# A nanobody against a Nocardia DUF1579 protein

How does a binder grip a stretch of beta strands whose side chains are largely polar, some of them acidic? Polar groups give up water when buried, so each needs a suitable partner, while nonpolar surfaces need a close fit. A nanobody faces this problem on our target, a DUF1579 domain-containing protein from Nocardia, whose sequence here may cover just one domain.

Target: MRAAMNIVGVWEVRADSAPFAYHVMVFHADGTMLQSNPDHGNRVTSDSNGMGTWHANGSTVSGAFLEFTVDRTTPDSIRRGVVQFEFTLHDNEFHGSASAMFYDLDGTPRRGPLTTDLTGRRFDARTYPIPAASSL

Starting nanobody: QVQLVEYGGGSVQAGGYLRLSCVASGSISGIFRNGWYRQAPGKERELVASIWRSGYTEYADSVKGRFTISRDNAKNTVYLQMNSLKPEDTAVYYCAAKAFTGNIKEYWGQGTQVTVSS

This is the structural model for those sequences.
């Protein structure tokens, strides 16, 4: 009844060509979104979480998010990363693509585009019950 | 800029087959999704099939099992193999591409007529 095509909510996301293949994305009803990844394992750069916007046309969701990155060995090397994405919703899953472009703070493009495929699955806490027989 | 040119339309009897081709040229490296759409007289344009950069494919329910979308990256060409054609498949078929180019942009071919007679 309520359209399962609604993107609003929390998603487990796989980005096949990204340095960290597993992300979490949260889409809000106000057209904003957040993206998080396990950046602690990145030995080359320190990346902020992504924050951005989205809109939908039918089952297609499009948008972009912003992050800032710093080379871990060169602290003055801050860059603005812009990741564009589009994907199609199918029930509690999605499939699509994203492309990242990195700029100096003055807007000069320096790296990219770097493209990855995306797949997503809606997070549902009921999929991960806590076992009754033992504690974690 | 991306230019798309369709080939392979025509007339065929019901139960027959056709293969459409869509050749892309220009700034094609940003393309992440290709699609075939169709529009019959008096109807809105509808998605028939799409193929993502990953090779993931999607089909309209009305063509599942009969149509196959595929891509040859070496030739920058997307194909639509249409088998078991029915009169209701009669339409102008358009190829489309979406690309990352600072914004997401959508490009369209000129369309090719497919006519299926009983």
């Amino acid at each position: 009844m309520r359209a399962a095509m609604n993107i609003v909510g929390v998603w487990e996301v796989r980005a096949d060509s990204a340095p960290f293949a597993y992300h979490v994305m949260v889409f809000h009803a106000d057209g904003t979104m957040l993206q998080s990844n396990p950046d602690h394992g990145n030995r080359v750069t320190s990346d902020s979480n992504g924050m951005g916007t989205w809109h939908a046309n039918g089952s297609t969701v499009s948008g972009a998010f912003l992050e800032f990155t710093v080379d871990r060995t060169t602290p003055d090397s801050i860059r603005r990363g812009v990741v564009q994405f589009e994907f199609t919703l199918h029930d509690n899953e999605f499939h699509g693509s994203a492309s990242a472009m990195f700029y100096d703070l003055d807007g000069t493009p320096r790296r990219g585009p770097l493209t990855t495929d995306l797949t997503g699955r809606r997070f549902d806490a009921r999929t991960y019950p806590i076992p009754a027989a033992s504690s974690l | 800029q991306v230019q798309l040119v369709e080939y392979g339309g025509g007339s065929v009897q019901a139960g027959g087959y056709l293969r459409l081709s869509c050749v892309a040229s220009g700034s094609i490296s940003g393309i992440f999704r290709n699609g075939w759409y169709r529009q019959a007289p008096g109807k809105e344009r509808e998605l028939v099939a799409s193929i993502w950069r990953s090779g993931y494919t999607e089909y309209a329910d009305s063509v599942k099992g009969r149509f196959t979308i595929s891509r040859d990256n070496a030739k920058n060409t997307v194909y639509l193999q249409m088998n078991s054609l029915k009169p209701e498949d009669t339409a102008v078929y358009y190829c489309a591409a979406k690309a990352f180019t600072g914004n997401i942009k959508e490009y369209w071919g000129q369309g090719t007529q497919v006519t299926v007679s009983s």

Every structure and outcome below is a computed prediction, untested by experiment. Numbering runs sequentially along each chain and follows no antibody scheme. Each round alters the baseline, the best design so far. Substitutions are always in the nanobody, whose binding loops are CDR1, CDR2 and CDR3.

## Round 1

The substitutions are F32->S, W52->H, S54->Q and F100->K. F32 rests on target E86 and S97, and W52 on E86, F87, H95 and G96. S54 hydrogen-bonds to target H95 and touches D117, while F100 covers Q84, F85 and S97 through S99. What would you expect these changes to do to binding?

Result: They are predicted to weaken it greatly, and the baseline stays. The variant has no reliable modelled pose. Replacing three large aromatic side chains with polar ones plausibly removes too much packing.

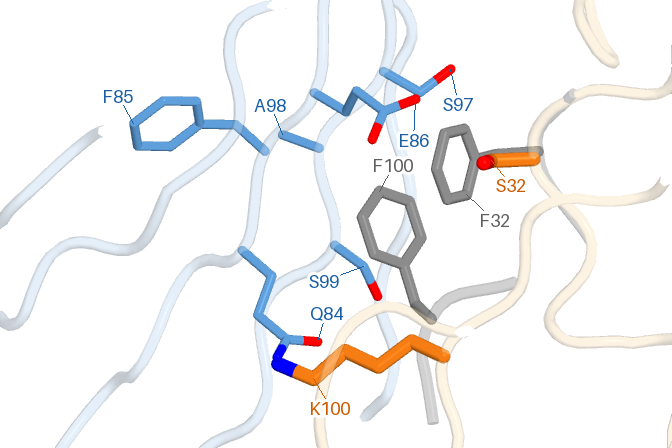
F100->K and F32->S near target Q84, E86 and S97, with the variant laid onto the earlier pose (old side chains gray, new ones orange, target residues blue). In every panel, a dashed line is a polar contact in that particular model; a bond that most other predictions lack is treated as absent in the text.

## Round 2

K98->R and N103->G alter CDR3. K98 forms a salt bridge with target E86, and N103 grazes Q84. If built, would this variant be expected to beat the baseline?

Result: Most likely, yes, and it becomes the baseline. R98 keeps the salt bridge, and G103 takes over from G102 in making a backbone hydrogen bond to target Q84. Arginine's broad charged group may suit the carboxylate, or glycine may ease the loop's turn; their effects cannot be separated.

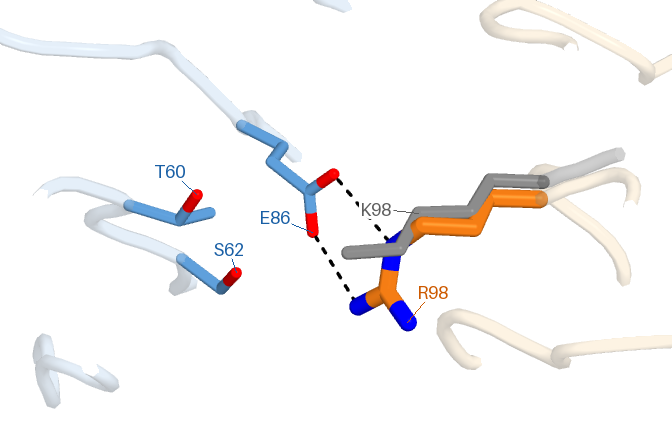
K98->R beside target T60, S62 and E86.

## Round 3

Consider R33->K and E58->G. In this baseline, R33 only skims target T60, E86 and T88, while E58 lies against T88. Say whether the pair raises predicted binding.

Result: It doesn't; it lowers it, and both are dropped. K33 brushes only target E86, and G58 has no stable contact. Lost packing on T88 or lysine's shorter reach could be responsible.

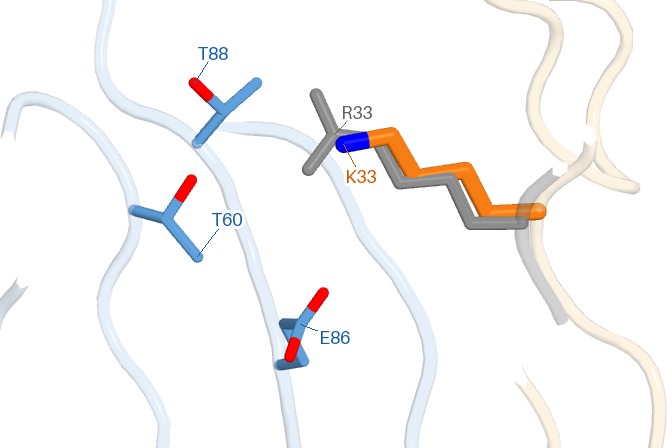
R33->K near target T60, E86 and T88.

## Round 4

Next come Y56->S, E58->D, F100->Y and I104->L. Y56 leans on target H95, E58 on T88 and I104 on E86, while F100 spans its patch around Q84 and S99. How do you expect binding to respond?

Result: It is predicted to fall sharply, so the baseline stands. No convincing pose emerges. Three substitutions look conservative, yet an added hydroxyl or shortened side chain can spoil a close fit, and Y56 loses its ring altogether. The cause remains uncertain.

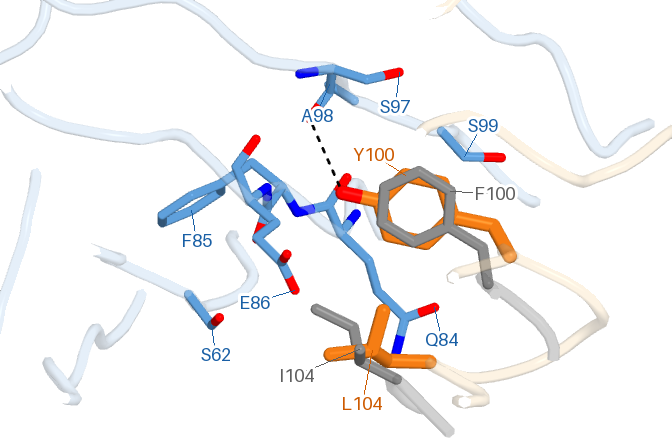
F100->Y and I104->L near target Q84, F85, E86 and S97 through S99.

## Round 5

This round combines F32->E, E58->F, R98->W and G102->R. F32 contacts target E86 and S97, E58 contacts T88, R98 pairs with E86, and G102 grazes Q84. Would the variant outdo the baseline?

Result: Probably not; it is predicted to fall far short and is discarded. It has no dependable pose. One likely problem is electrostatic: target E86 loses a positive partner and gains a negative neighbour.

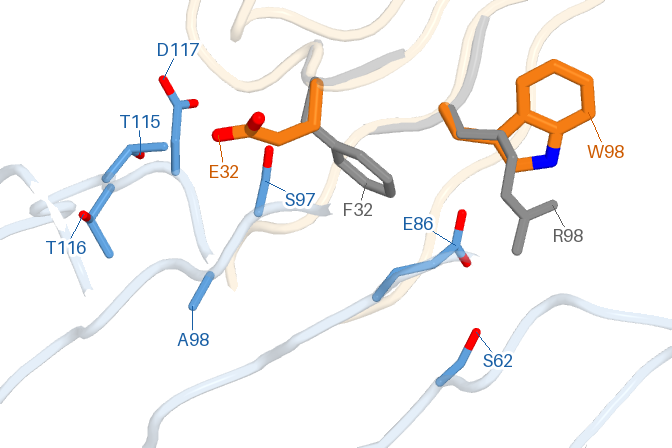
R98->W and F32->E near target E86 and S97, with the variant laid onto the earlier pose.

## Round 6

G102->L comes alone, at a CDR3 position that just brushes target Q84. Does it raise predicted binding?

Result: It doesn't; modelled binding is about flat, and glycine stays. L102 also just brushes Q84, suggesting that the added bulk finds little to cover. Binder W52 and E58 gain contacts with target T88, without a clear benefit.

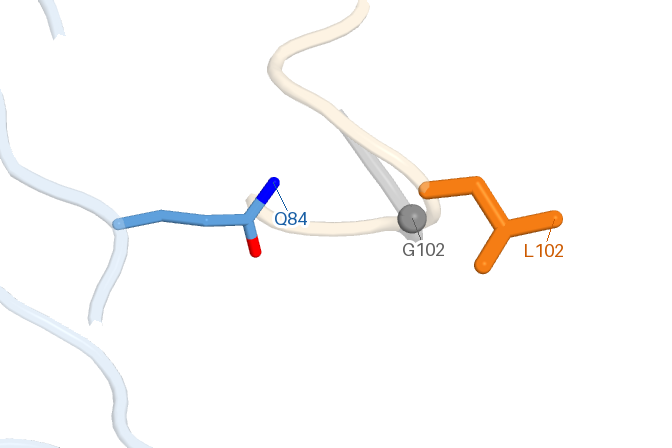
G102->L beside target Q84.

## Round 7

G30->S changes a CDR1 residue that has no lasting contact with the target. What, if anything, would you expect it to do to binding?

Result: It is predicted to strengthen it, and S30 joins the baseline. Serine makes no steady contact either, but binder R33 gains a hydrogen bond to target T60, W52 now meets T88, and R53 settles against D117. The effect appears indirect, perhaps because serine restricts the loop more than glycine does.

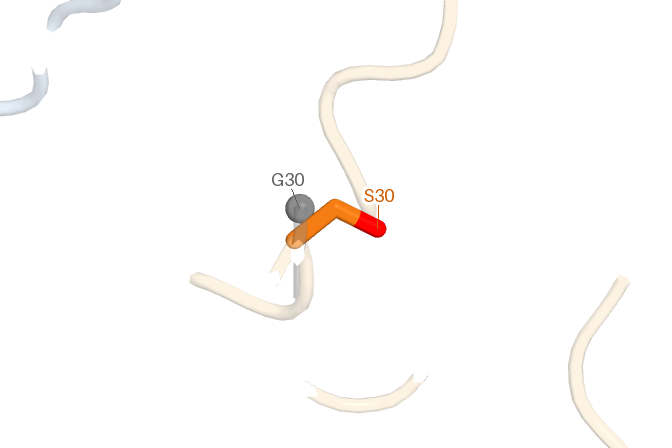
G30->S, with no target residue close enough to be drawn.

## Round 8

The substitutions are N34->K, W52->Y, E58->T and G102->N. N34 has no regular target contact, and G102 skims Q84. W52 covers target E86, F87, T88 and G96, while E58 lies on T88 and hydrogen-bonds to it and H90. Would this variant be predicted to bind better than the baseline?

Result: Most likely, yes, and all four are carried forward. Y52 still covers target F87, T88 and G96, and hydrogen-bonds to T88, including its backbone. Binder R33 also gains a hydrogen bond to T88. T58 keeps only the packing, K34 makes no steady contact, and N102 skims Q84. Binder Y56 loses contact with T88, and I104 eases off E86. Tyrosine's combination of ring and hydroxyl is an attractive explanation, though it is not tested alone.

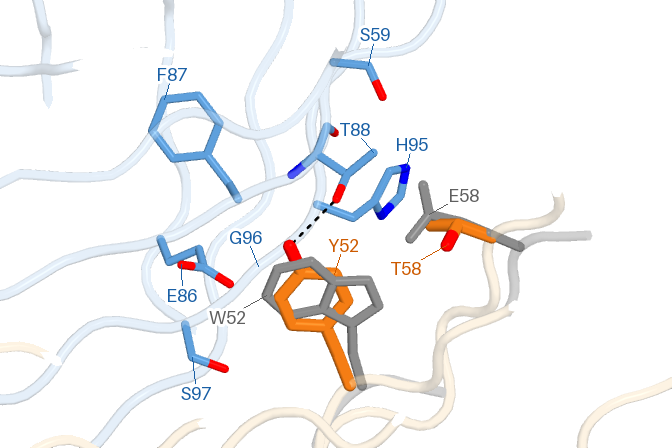
W52->Y and E58->T near target F87, T88 and G96.

## Round 9

Take R33->G, Y52->M, S54->K and N102->T. R33 now hydrogen-bonds to target T60 and T88 and forms a salt bridge with E86. Y52 is bonded to T88, S54 touches D117, and N102 grazes Q84. Say whether predicted binding rises.

Result: It doesn't; it drops steeply, and the baseline holds. The pose becomes unreliable. Neither glycine nor methionine can reproduce the old side-chain hydrogen bonds, which probably leaves target T88 poorly partnered.

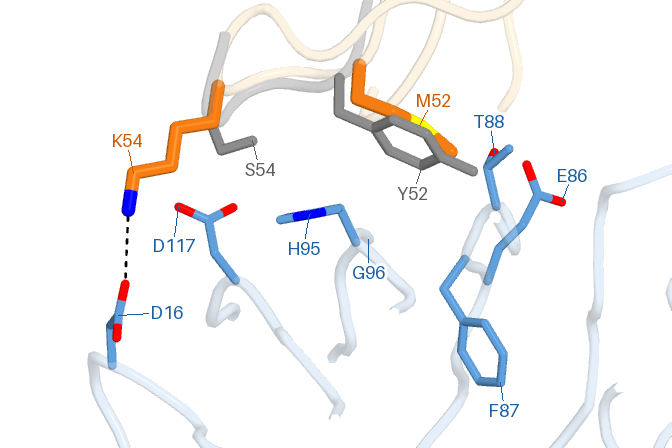
Y52->M and S54->K near target F87, T88, H95 and D117.

## Round 10

R33->D and R53->Y replace two arginines. R33 engages target T60, E86 and T88, while R53 lies along T115 and forms a salt bridge with D117. What effect on binding do you expect?

Result: The predicted interaction is much weaker, so both arginines stay. No trustworthy pose is found. Both target acids lose a positive partner, and D33 may also repel E86.

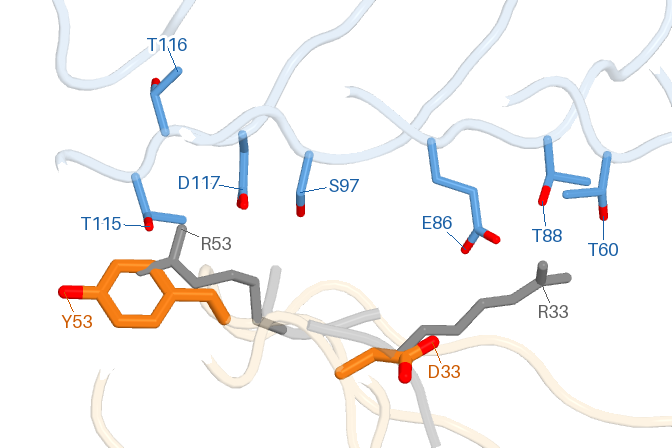
R53->Y and R33->D near target T60, E86, T88, T115 and D117.

## Round 11

G103->R and I104->T sit side by side in CDR3. The backbone of G103 hydrogen-bonds to target Q84, and I104 lightly touches S62, Q84, F85 and E86. Would this variant beat the baseline?

Result: Probably not; it is expected to fall short and is set aside. Neither new residue keeps a stable contact. The bond to Q84 may need a backbone shape that glycine adopts most easily, although losing isoleucine could also matter.

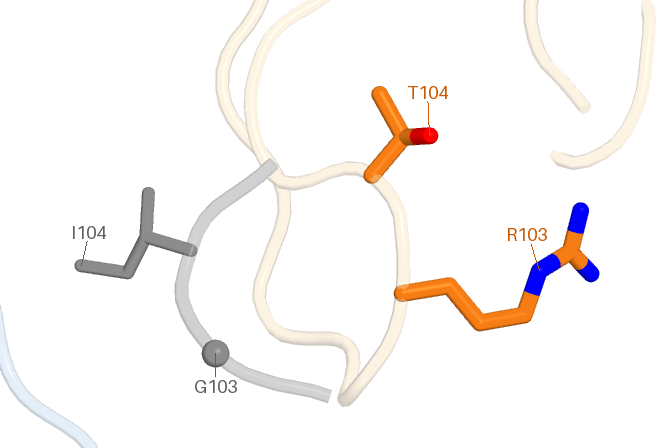
I104->T and G103->R, with the old binder laid onto the new pose and no target residue near enough to draw.

## Round 12

F100->N is the only substitution. F100 lies across target Q84, F85, S97, A98 and S99. Does asparagine raise predicted binding?

Result: It doesn't; it lowers it greatly, and F100 stays. This change alone leaves the model without a credible pose. A small polar amide probably cannot replace a flat nonpolar ring lying across the strands. The earlier variants carrying lysine or tyrosine here fit that reading, though both had other changes.

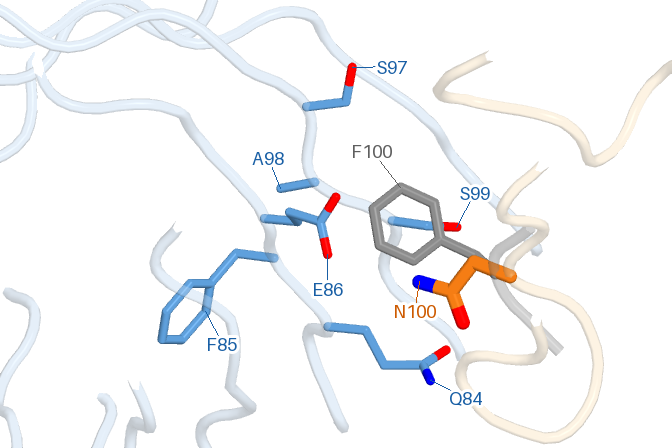
F100->N near target Q84, F85 and S97 through S99, with the variant laid onto the earlier pose.

## Round 13

This round pairs Y56->A with R98->K. Y56 rests on target H95, and R98 forms a salt bridge with E86. What would you expect to happen to binding?

Result: It is predicted to weaken greatly, and neither substitution is kept. A56 scarcely reaches H95, although binder Y52 now contacts it, and K98 preserves the salt bridge. The lost ring is the more visible change, but the return to lysine also undoes part of round 2, so either may contribute.

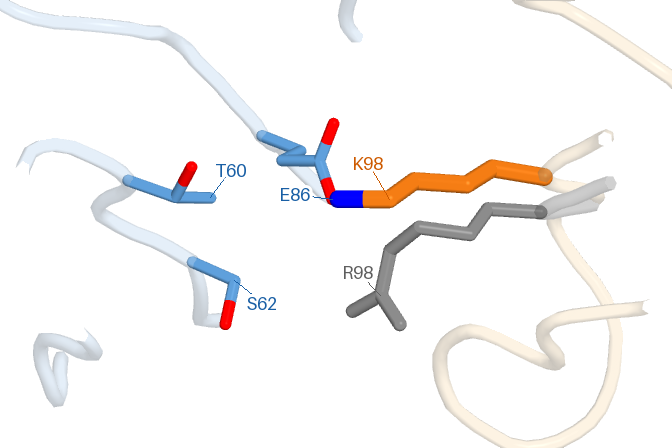
R98->K beside target T60, S62 and E86.

## Round 14

Consider Y52->W, T58->E, N102->V and K105->I. Y52 covers target F87, T88 and G96 and hydrogen-bonds to T88, which T58 also touches. N102 grazes Q84, and K105 has no steady contact. If made, would this variant surpass the baseline?

Result: Probably not; it is expected to fall short, so the baseline stays. W52 covers target E86, F87, H95 and G96 but loses the bonds to T88. E58 hydrogen-bonds to T88 and H90, and binder I104 regains its packing on E86. V102 and I105 engage no more than their predecessors. As in round 8, the comparison suggests that Y52 with T58 is the better pairing, though other positions change too.

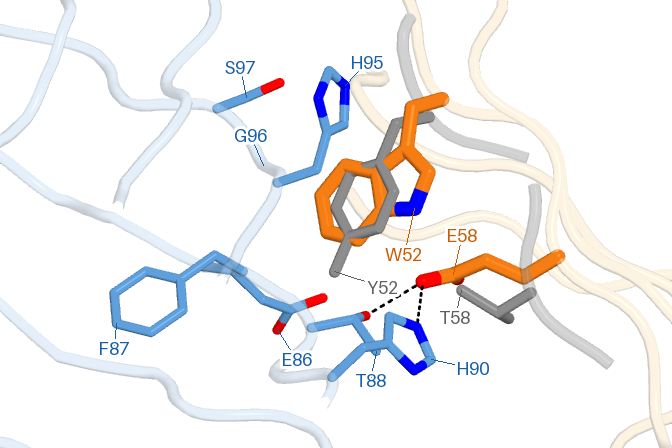
Y52->W and T58->E near target F87, T88, H90 and H95.

## Round 15

The substitutions are Y52->S, Y56->N, R98->L and N102->S. Y52 holds target T88, Y56 rests on H95, R98 pairs with E86, and N102 skims Q84. Say whether they raise predicted binding.

Result: They don't; they lower it greatly and are dropped. No pose is modelled with confidence, plausibly because two rings and a salt bridge disappear together.

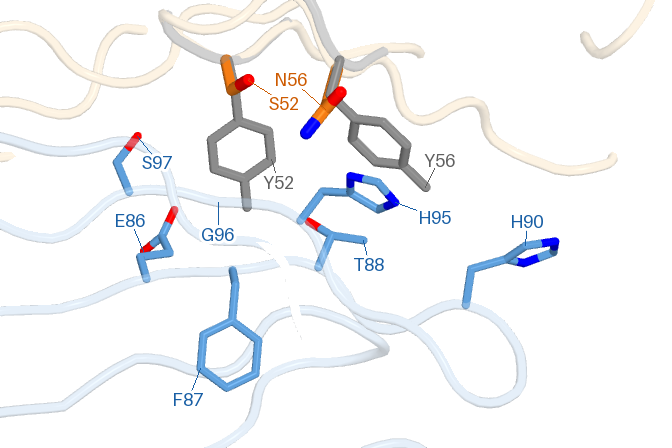
Y52->S and Y56->N near target F87, T88 and H95, with the variant laid onto the earlier pose.

## What this target wants

The best design comes from round 8 and carries G30->S, N34->K, W52->Y, E58->T, K98->R, G102->N and N103->G. It is predicted to bind far better than the starting nanobody, with a confidently modelled interface.

Final nanobody: QVQLVEYGGGSVQAGGYLRLSCVASGSISSIFRKGWYRQAPGKERELVASIYRSGYTTYADSVKGRFTISRDNAKNTVYLQMNSLKPEDTAVYYCAARAFTNGIKEYWGQGTQVTVSS

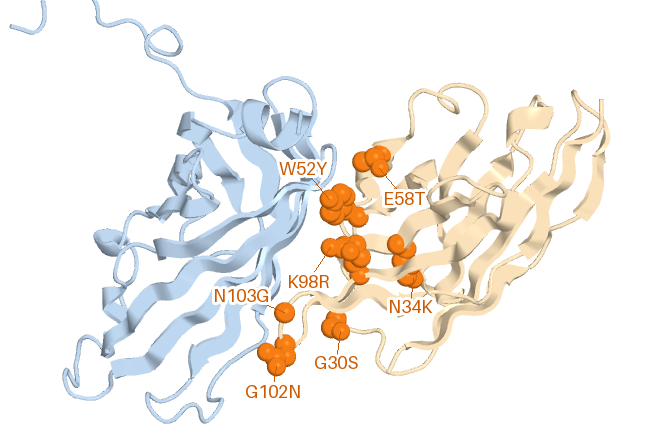
The final complex, with the target pale blue, the binder pale orange and side chains that differ from the start shown as orange spheres.

The predictions favor positive charge opposite the target's acids: binder R33 and R98 at E86, and R53 at D117. They favor aromatic rings against the strands, most clearly F100 over target Q84, F85 and S97 through S99, along with F32 on E86 and S97 and Y56 on H95. Around target T88 they favor hydrogen bonding from Y52 and R33, with T58 packed alongside. G103 offers its backbone to target Q84, and S30 seems to help indirectly, while bulk at position 102 brings no evident gain.

Most of these preferences rest on combined substitutions. Taken together, the predictions argue against trading the rings for small or polar side chains, removing the arginines, or placing an acid beside target E86.